Designing a nanobody against a Streptomyces GIY-YIG nuclease

The target was a GIY-YIG nuclease family protein from Streptomyces.

Target sequence: MLVHNCNKNQGIYVFNDLTKPGHVYVGKTNDFNVRLAKHIQLGRLADKADAICVHVCGDDTELRITEHIFKDQFQKMGIKLSSGIEGYGRNLYNARKYAVQLELPFEK

Starting nanobody, numbered sequentially rather than by an antibody scheme: QVQLVESGGGLAQAGGSLRLSCAASGRTSSIFAMAWFRQPPGKEREFVAAGTWRGGSTYYADSVKGRFTISRDNAKNTVYLQMNSLKPEDTAVYYCAALVLSGTGSNPLQTYWGQGTQVTVSS

Computed backbone of the complex, before any changes:
Amino acid sequence: MLVHNCNKNQGIYVFNDLTKPGHVYVGKTNDFNVRLAKHIQLGRLADKADAICVHVCGDDTELRITEHIFKDQFQKMGIKLSSGIEGYGRNLYNARKYAVQLELPFEK
Amino acid sequence: QVQLVESGGGLAQAGGSLRLSCAASGRTSSIFAMAWFRQPPGKEREFVAAGTWRGGSTYYADSVKGRFTISRDNAKNTVYLQMNSLKPEDTAVYYCAALVLSGTGSNPLQTYWGQGTQVTVSS
């Protein structure tokens, strides 16, 4: 049985987007430090500590699915997102499939 | 694990006011946002209002905007829904929900629900 090693710096991050008041930015990364530094450079985030980082194990496919689950659940809670929903149709289909199988908090 | 308990429901007259409370307990430091939903008789559960734990952003359904206000008491880990100018159409079971971000592994995001509190608005 293979044990998957997990990059501790990868996962989903969430912050209040300073360039879009009232909007929350949700994104994925293989490196929180690198990605949040870019958002600071773009003026979306003032300090890395203002972001919530959620560590997620898995390859890029699993990160993409997890990111779309976050976006969908945030929208269902009424939260406005600043980032686009790119690939939404494909990732929504996969997320619904996983949600049904694993009973995750996701709209059926 | 987060537990949510709603209170403050009851009977009101049209034009009146009620204040709902939702007390959170357990691992409340992981709560990112809390929201109110409602389920009118014979209808699907619908979004009412939400607030983020950080930044203080609030969101409202168009049907309640200007009449309902969501607020939070950090010291009590409690969110409130102040409902003014009540209408018979506001009659529903009101549910509190919490969106929780976990820092670990297999369940990085979870939503918890309360058991609901009945609000009845008579004409």
């Amino acid at each position: 049985m293979l044990v998957h090693n997990c990059n501790k710096n990868q996962g989903i991050y969430v912050f209040n987007d300073l360039t879009k008041p009232g909007h929350v930015y949700v994104g994925k990364t293989n490196d929180f430090n690198v990605r949040l530094a870019k958002h600071i450079q773009l003026g979306r985030l003032a300090d890395k500590a203002d972001a919530i980082c959620v560590h997620v194990c898995g390859d890029d496919t699993e990160l993409r699915i997890t990111e779309h689950i976050f976006k969908d659940q945030f929208q269902k809670m009424g939260i406005k997102l600043s980032s686009g929903i790119e690939g939404y149709g494909r990732n929504l289909y996969n997320a619904r499939k996983y949600a049904v199988q694993l009973e995750l908090p996701f709209e059926k | 694990q987060v537990q949510l308990v709603e209170s403050g429901g009851g009977l009101a007259q049209a034009g009146g006011s009620l204040r709902l409370s939702c007390a959170a307990s357990g691992r409340t430091s992981s709560i990112f946002a809390m929201a109110w939903f409602r389920q009118p008789p014979g209808k699907e559960r619908e979004f009412v209002a939400a607030g983020t734990w950080r930044g203080g952003s609030t969101y409202y359904a168009d049907s309640v905007k200007g009449r309902f206000t969501i607020s939070r008491d950090n010291a009590k880990n409690t969110v409130y829904l102040q409902m003014n100018s009540l209408k018979p159409e506001d009659t529903a079971v009101y549910y509190c929900a919490a969106l929780v971000l976990s820092g670990t592994g297999s369940n990085p995001l979870q939503t918890y629900w309360g058991q609901g509190t009945q609000v009845t608005v008579s004409s």

All structures and binding effects described here were predicted by computer, and none was measured in a laboratory.

The first design carried L109F in CDR3, and its predicted binding was far weaker than that of the starting nanobody, which remained the reference. The binder's L109 had rested against F70, Q73 and F74 on a target helix. With phenylalanine there, the nanobody could not be placed reliably on the target. A rigid ring may have been too bulky for a site already lined by two aromatic side chains.

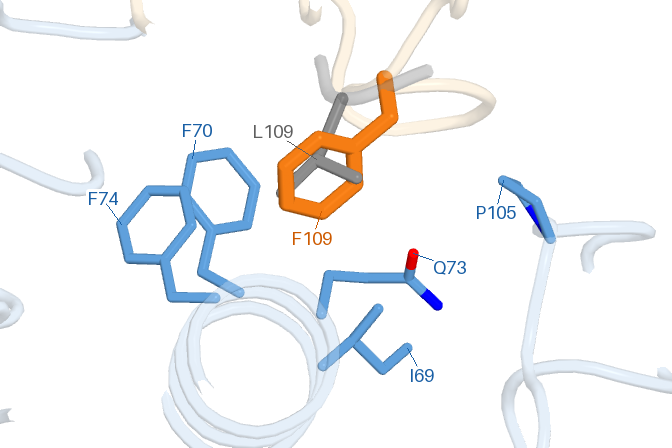
Binder mutation L109F, with the old side chain in gray, the new one in orange, and target residues I69, F70, Q73, F74 and P105 in blue. Here and below, any dashes link polar atoms that lie close in one sampled model; a bond that most other predictions lack is treated as absent in the text.

Combining T52N in CDR2 with P108G in CDR3 gave higher predicted affinity. The binder's T52 had leaned on target I79, whereas the amide of N52 formed a hydrogen bond with target N16. Proline 108 had sat against the target's V54, V56 and F70, and glycine only grazed V54 and F70.

Nearby, binder T104 settled against target H55, and binder G105 made a backbone-to-backbone hydrogen bond with that same strand residue. Removing the stiff proline may have freed the loop to reach it, although neither mutation was tried alone. Binder F32 lost its contact with target I79, and binder R54 its hydrogen bond to the backbone of target A49. Both mutations went into the new reference.

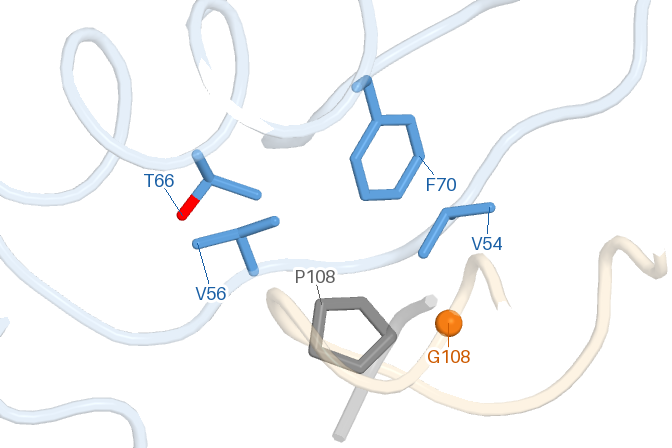
Binder mutation P108G beside target V54, V56, T66 and F70.

The pair R54N and L109T scored far below the reference and was dropped. In the reference, binder R54 lay against target I52, and binder L109 against target F70, Q73 and F74; the mutant had no dependable bound structure. Both replacements were shorter and polar, so lost nonpolar contact was a plausible cause, but their effects could not be separated.

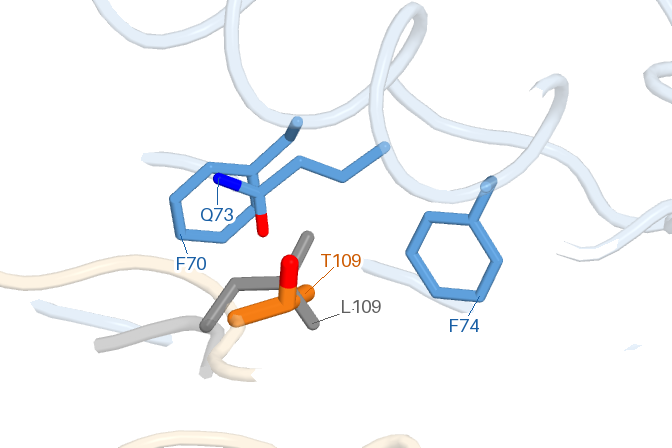
Binder mutation L109T, laid onto the earlier design's pose, with target F70, Q73 and F74.

With S106R in CDR3, predicted binding was stronger. Serine had only brushed the target's T66, I69 and F70. Arginine reached far enough to form a salt bridge with target E62 while resting against I69. Its long hydrocarbon stem and positive tip appeared to suit a helical surface that offered nonpolar residues near an acidic one. R106 was carried forward.

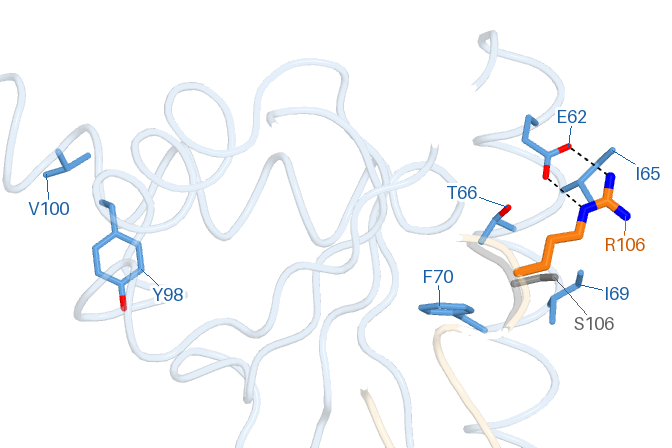
Binder mutation S106R among target residues including E62, I65, T66, I69 and F70.

T111Q, also in CDR3, was computed to be unfavorable and was not kept. Threonine had made glancing contact with target Q73 and M77, and glutamine made similarly faint contact with target Q73 and P105. The longer side chain found no firm partner, but these small changes did not clearly explain the decline.

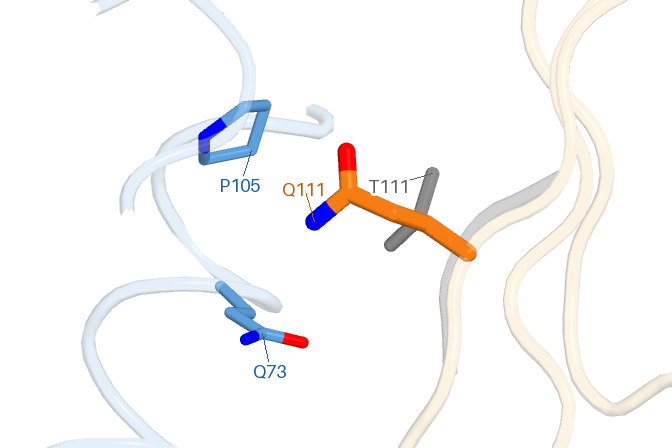
Binder mutation T111Q near target Q73 and P105, with the old binder laid onto the new pose.

The CDR3 mutation L99I left predicted affinity about the same, so the reference kept its leucine. Both side chains nestled against the target's F74 and M77. Leucine and isoleucine are equal in size and differ in where they branch, and this part of the hydrophobic patch seemed to accept either shape.

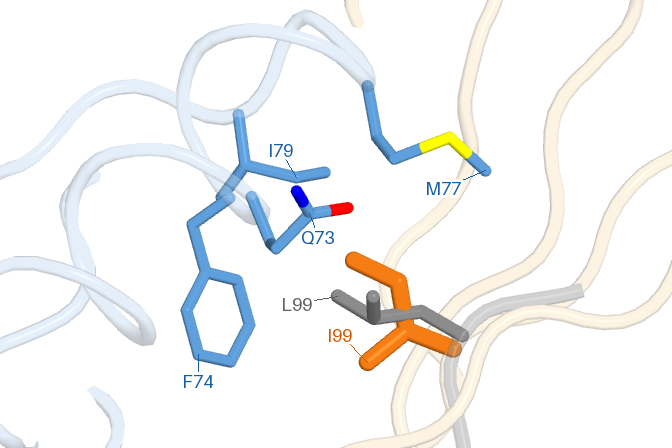
Binder mutation L99I with target Q73, F74, M77 and I79.

A33Y in CDR1 was expected to hurt binding badly, and the reference stood. Alanine had scarcely reached target M77 and I79. Tyrosine made a hydrogen bond to target N16 and pressed against F74 and I79, but other binder residues lost ground. F32 came away from target V24, while R54 and Y59 lost their hydrogen bonds to the backbones of target D50 and G22, respectively. The large ring probably made room for itself at their expense, a reminder to look beyond the mutated residue when judging new contacts.

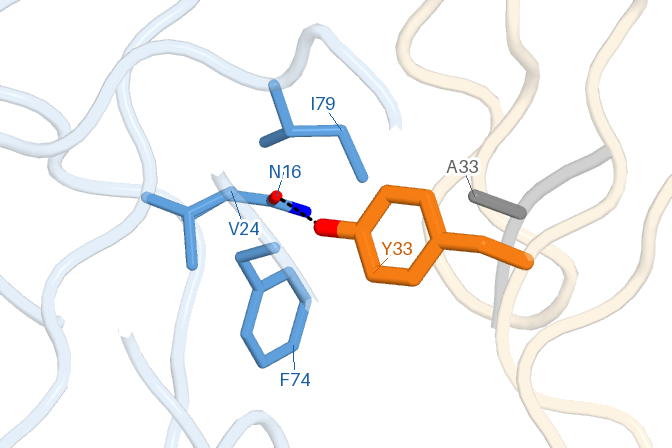
Binder mutation A33Y with target N16, V24, F74 and I79.

Predicted affinity was lower with G103L in CDR3, which was set aside. Glycine had lightly touched target V54. The leucine residue formed a backbone-to-backbone hydrogen bond with target H55, and binder L101 gained contact with target F74. In exchange, binder T104 no longer lay on target H55, and binder R106 left target I69. The loop seemed to have rearranged in a way that cost more than the added bond repaid.

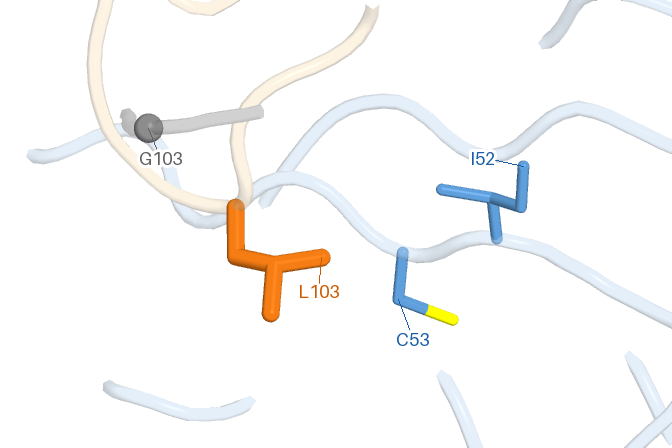
Binder mutation G103L near target I52 and C53, with the old binder laid onto the new pose.

A design with both L99I and G105L had far weaker predicted binding and was discarded. Binder L99 had contacted target F74 and M77, and binder G105 had bonded to the backbone of target H55, but the double mutant gave no trustworthy complex. Since L99I alone had made little difference, G105L was the likely cause. Glycine may have allowed a close approach, or a backbone bend, that leucine could not match.

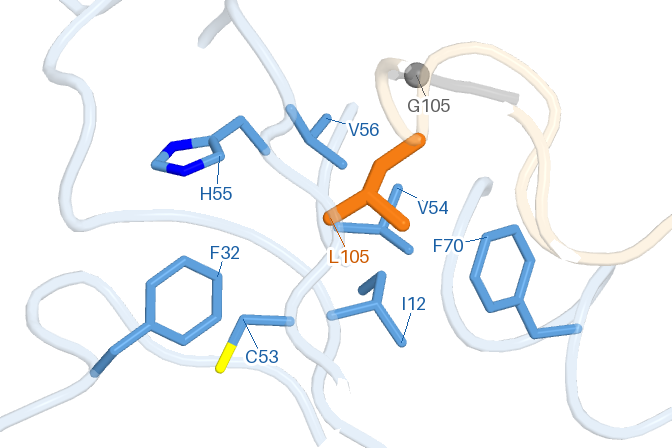
Binder mutation G105L, laid onto the earlier design's pose, with target residues including C53, V54, H55 and V56.

G103N scored below the reference, which stayed as it was. Where the binder's glycine had skimmed target V54, asparagine skimmed C53, V54 and H55 without gripping any of them. The contacts offered little explanation. With both a nonpolar and a polar replacement faring worse, the position may have depended on glycine's small size or flexibility.

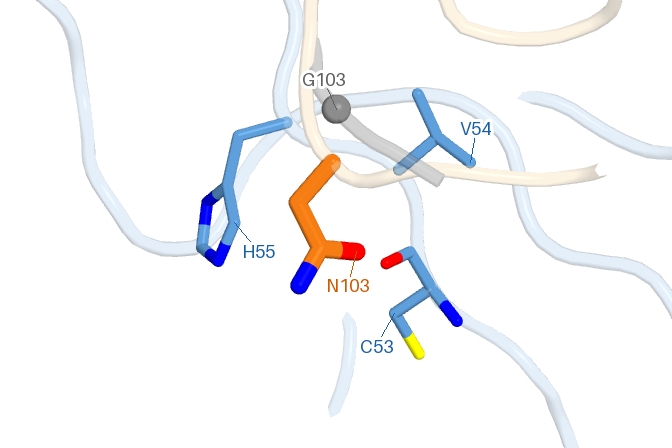
Binder mutation G103N beside target C53, V54 and H55, with the old binder laid onto the new pose.

In CDR2, Y59L was computed to be highly unfavorable and was not adopted. The tyrosine had done two jobs, hydrogen bonding to the backbone of target G22 and lying against target I79 and K80. With leucine, no convincing binding position emerged. Leucine is hydrophobic too, but it has neither the hydroxyl nor the reach of tyrosine, and so presumably could not bridge these two target loops.

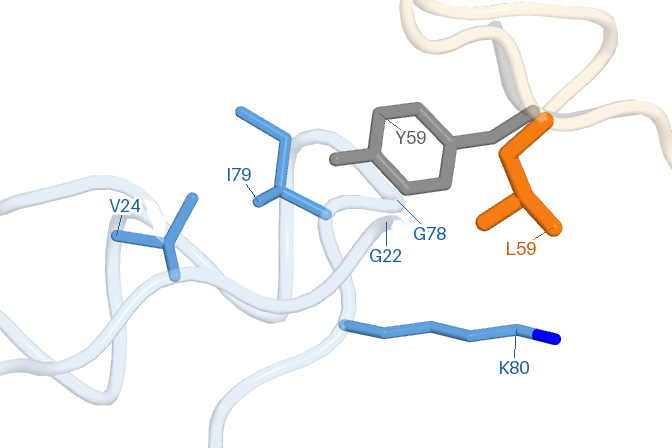
Binder mutation Y59L, laid onto the earlier design's pose, with target G22, V24, G78, I79 and K80.

Together, G55V in CDR2 and L109K in CDR3 made predicted affinity much lower, and neither was retained. Binder G55 had only just reached target N16, while L109 occupied the site formed by target F70, Q73 and F74. The mutant's placement was too uncertain to assign contacts. Burying a charged lysine beside two phenylalanines would probably be costly, though the valine could also have contributed.

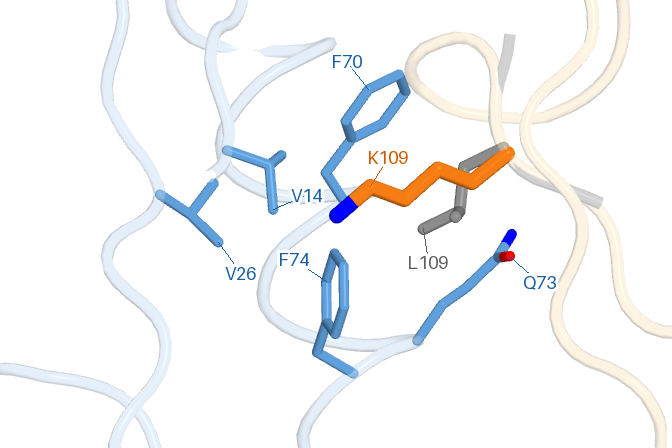
Binder mutation L109K, laid onto the earlier design's pose, with target V14, V26, F70, Q73 and F74.

The CDR2 mutation A50L scored far below the reference and was rejected. Alanine had been in marginal contact with target M77, and the leucine design yielded no reliable docked structure. That methionine was already surrounded by the binder's A35, F37, F47, A97 and L99, so there may have been no space for a larger side chain.

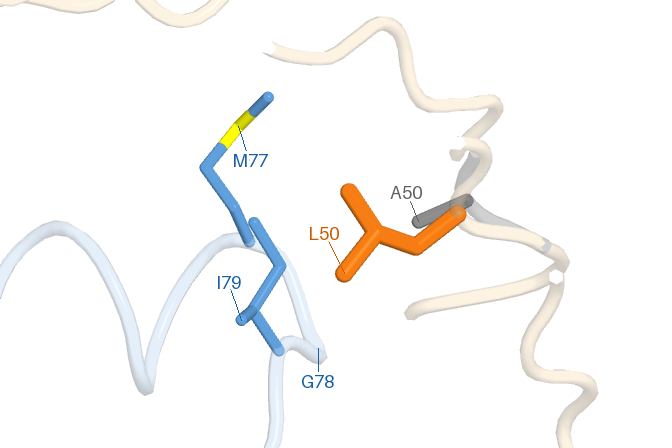
Binder mutation A50L, laid onto the earlier design's pose, with target M77, G78 and I79.

Pairing S102F with T111F in CDR3 was expected to hurt a great deal, so the reference was unchanged. Binder position 102 had no consistent target contact as either serine or phenylalanine. F111 turned threonine's faint contacts with target Q73 and M77 into close ones and also reached target L104. Binder R106 picked up target Y98, but binder A97 lost target M77. Disturbing the pocket around M77 or leaving an aromatic ring without a partner might have been responsible, and this design could not distinguish the two.

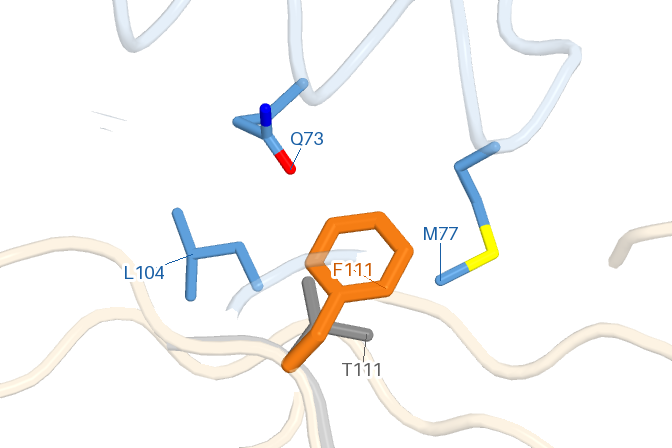
Binder mutation T111F near target Q73, M77 and L104, with the old binder laid onto the new pose.

Predicted binding was stronger with L109I, which became part of the reference. Isoleucine met the same target residues as leucine had, F70, Q73 and F74, and the gains appeared around it. Binder L99 came into contact with target Q73, binder L101 with target F74, and binder T111 formed a hydrogen bond to Q73. Moving the branch closer to the backbone, with no added bulk or polarity, may have let CDR3 sit more snugly on the helix. The same swap had been neutral at position 99, so its value depended on the site.

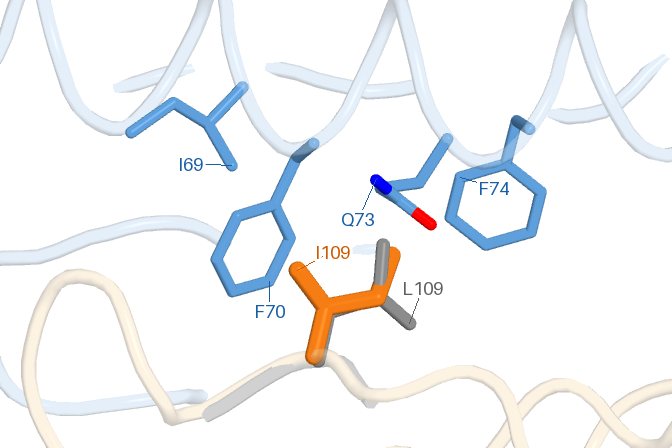
Binder mutation L109I with target I69, F70, Q73 and F74.

G103D gave far lower predicted affinity than this reference and was not kept. Glycine's light touch on target V54 disappeared, aspartate found no lasting partner, and the nanobody shifted on the target. The binder's L99, L101 and T104 lost their contacts with target Q73, F70 and H55, respectively. As with leucine and asparagine here, the result suggested that glycine mattered for the shape of the loop.

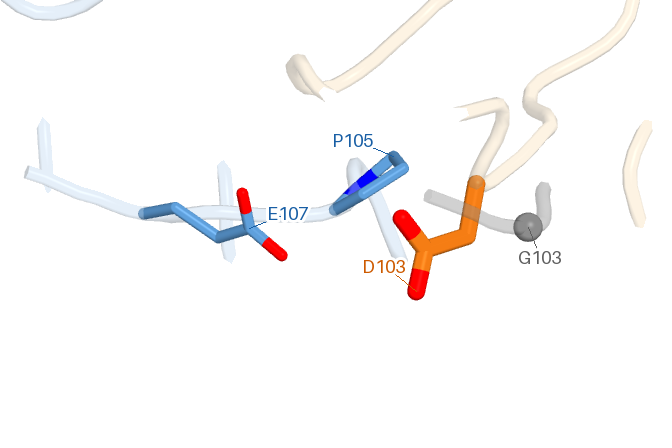
Binder mutation G103D with target P105 and E107, the old binder laid onto the new pose.

The best design overall carried T52N, S106R, P108G and L109I. Its predicted binding was far stronger than that of the starting nanobody, and its interface was modelled with confidence.

Final sequence: QVQLVESGGGLAQAGGSLRLSCAASGRTSSIFAMAWFRQPPGKEREFVAAGNWRGGSTYYADSVKGRFTISRDNAKNTVYLQMNSLKPEDTAVYYCAALVLSGTGRNGIQTYWGQGTQVTVSS

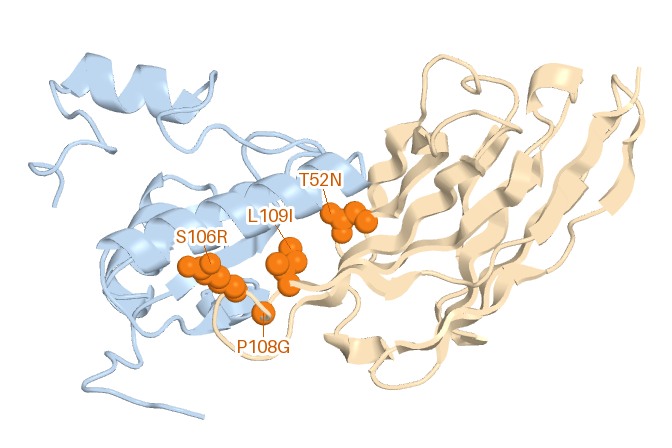
The whole final complex, with the target in pale blue, the binder in pale orange, and the side chains that differ from the start as orange spheres.

The predictions favored a binder that fitted closely over the target's hydrophobic patch at F70, F74 and M77. Medium-sized aliphatic side chains at binder positions 99, 101 and 109 covered it, with isoleucine the best of those tried at 109 and either leucine or isoleucine accepted at 99. The binder's small A35 and A97 and aromatic F37 and F47 enclosed target M77, while binder F32 and L101 extended the nonpolar contact to target V14 and I52.

Around that core, the predictions favored polar groups with specific partners: tyrosine at binder position 59 for the backbone of target G22, arginine at 106 for target E62, and threonine at 111 for target Q73. Asparagine at 52, which bonded to target N16, was favored together with glycine at 108. Glycine was also preferred at 103 and probably at 105, where the binder's backbone met that of target H55.

The changes to avoid, by these predictions, were bulky residues in place of the binder's A33 or A50, replacements for G103, leucine at 59, glutamine at 111 and phenylalanine at 109. Polar or charged residues at 109 also looked unfavorable, though they were tried only alongside other mutations. New contacts at a mutated site were not enough for stronger predicted binding, which also seemed to depend on how well the rest of the interface held together.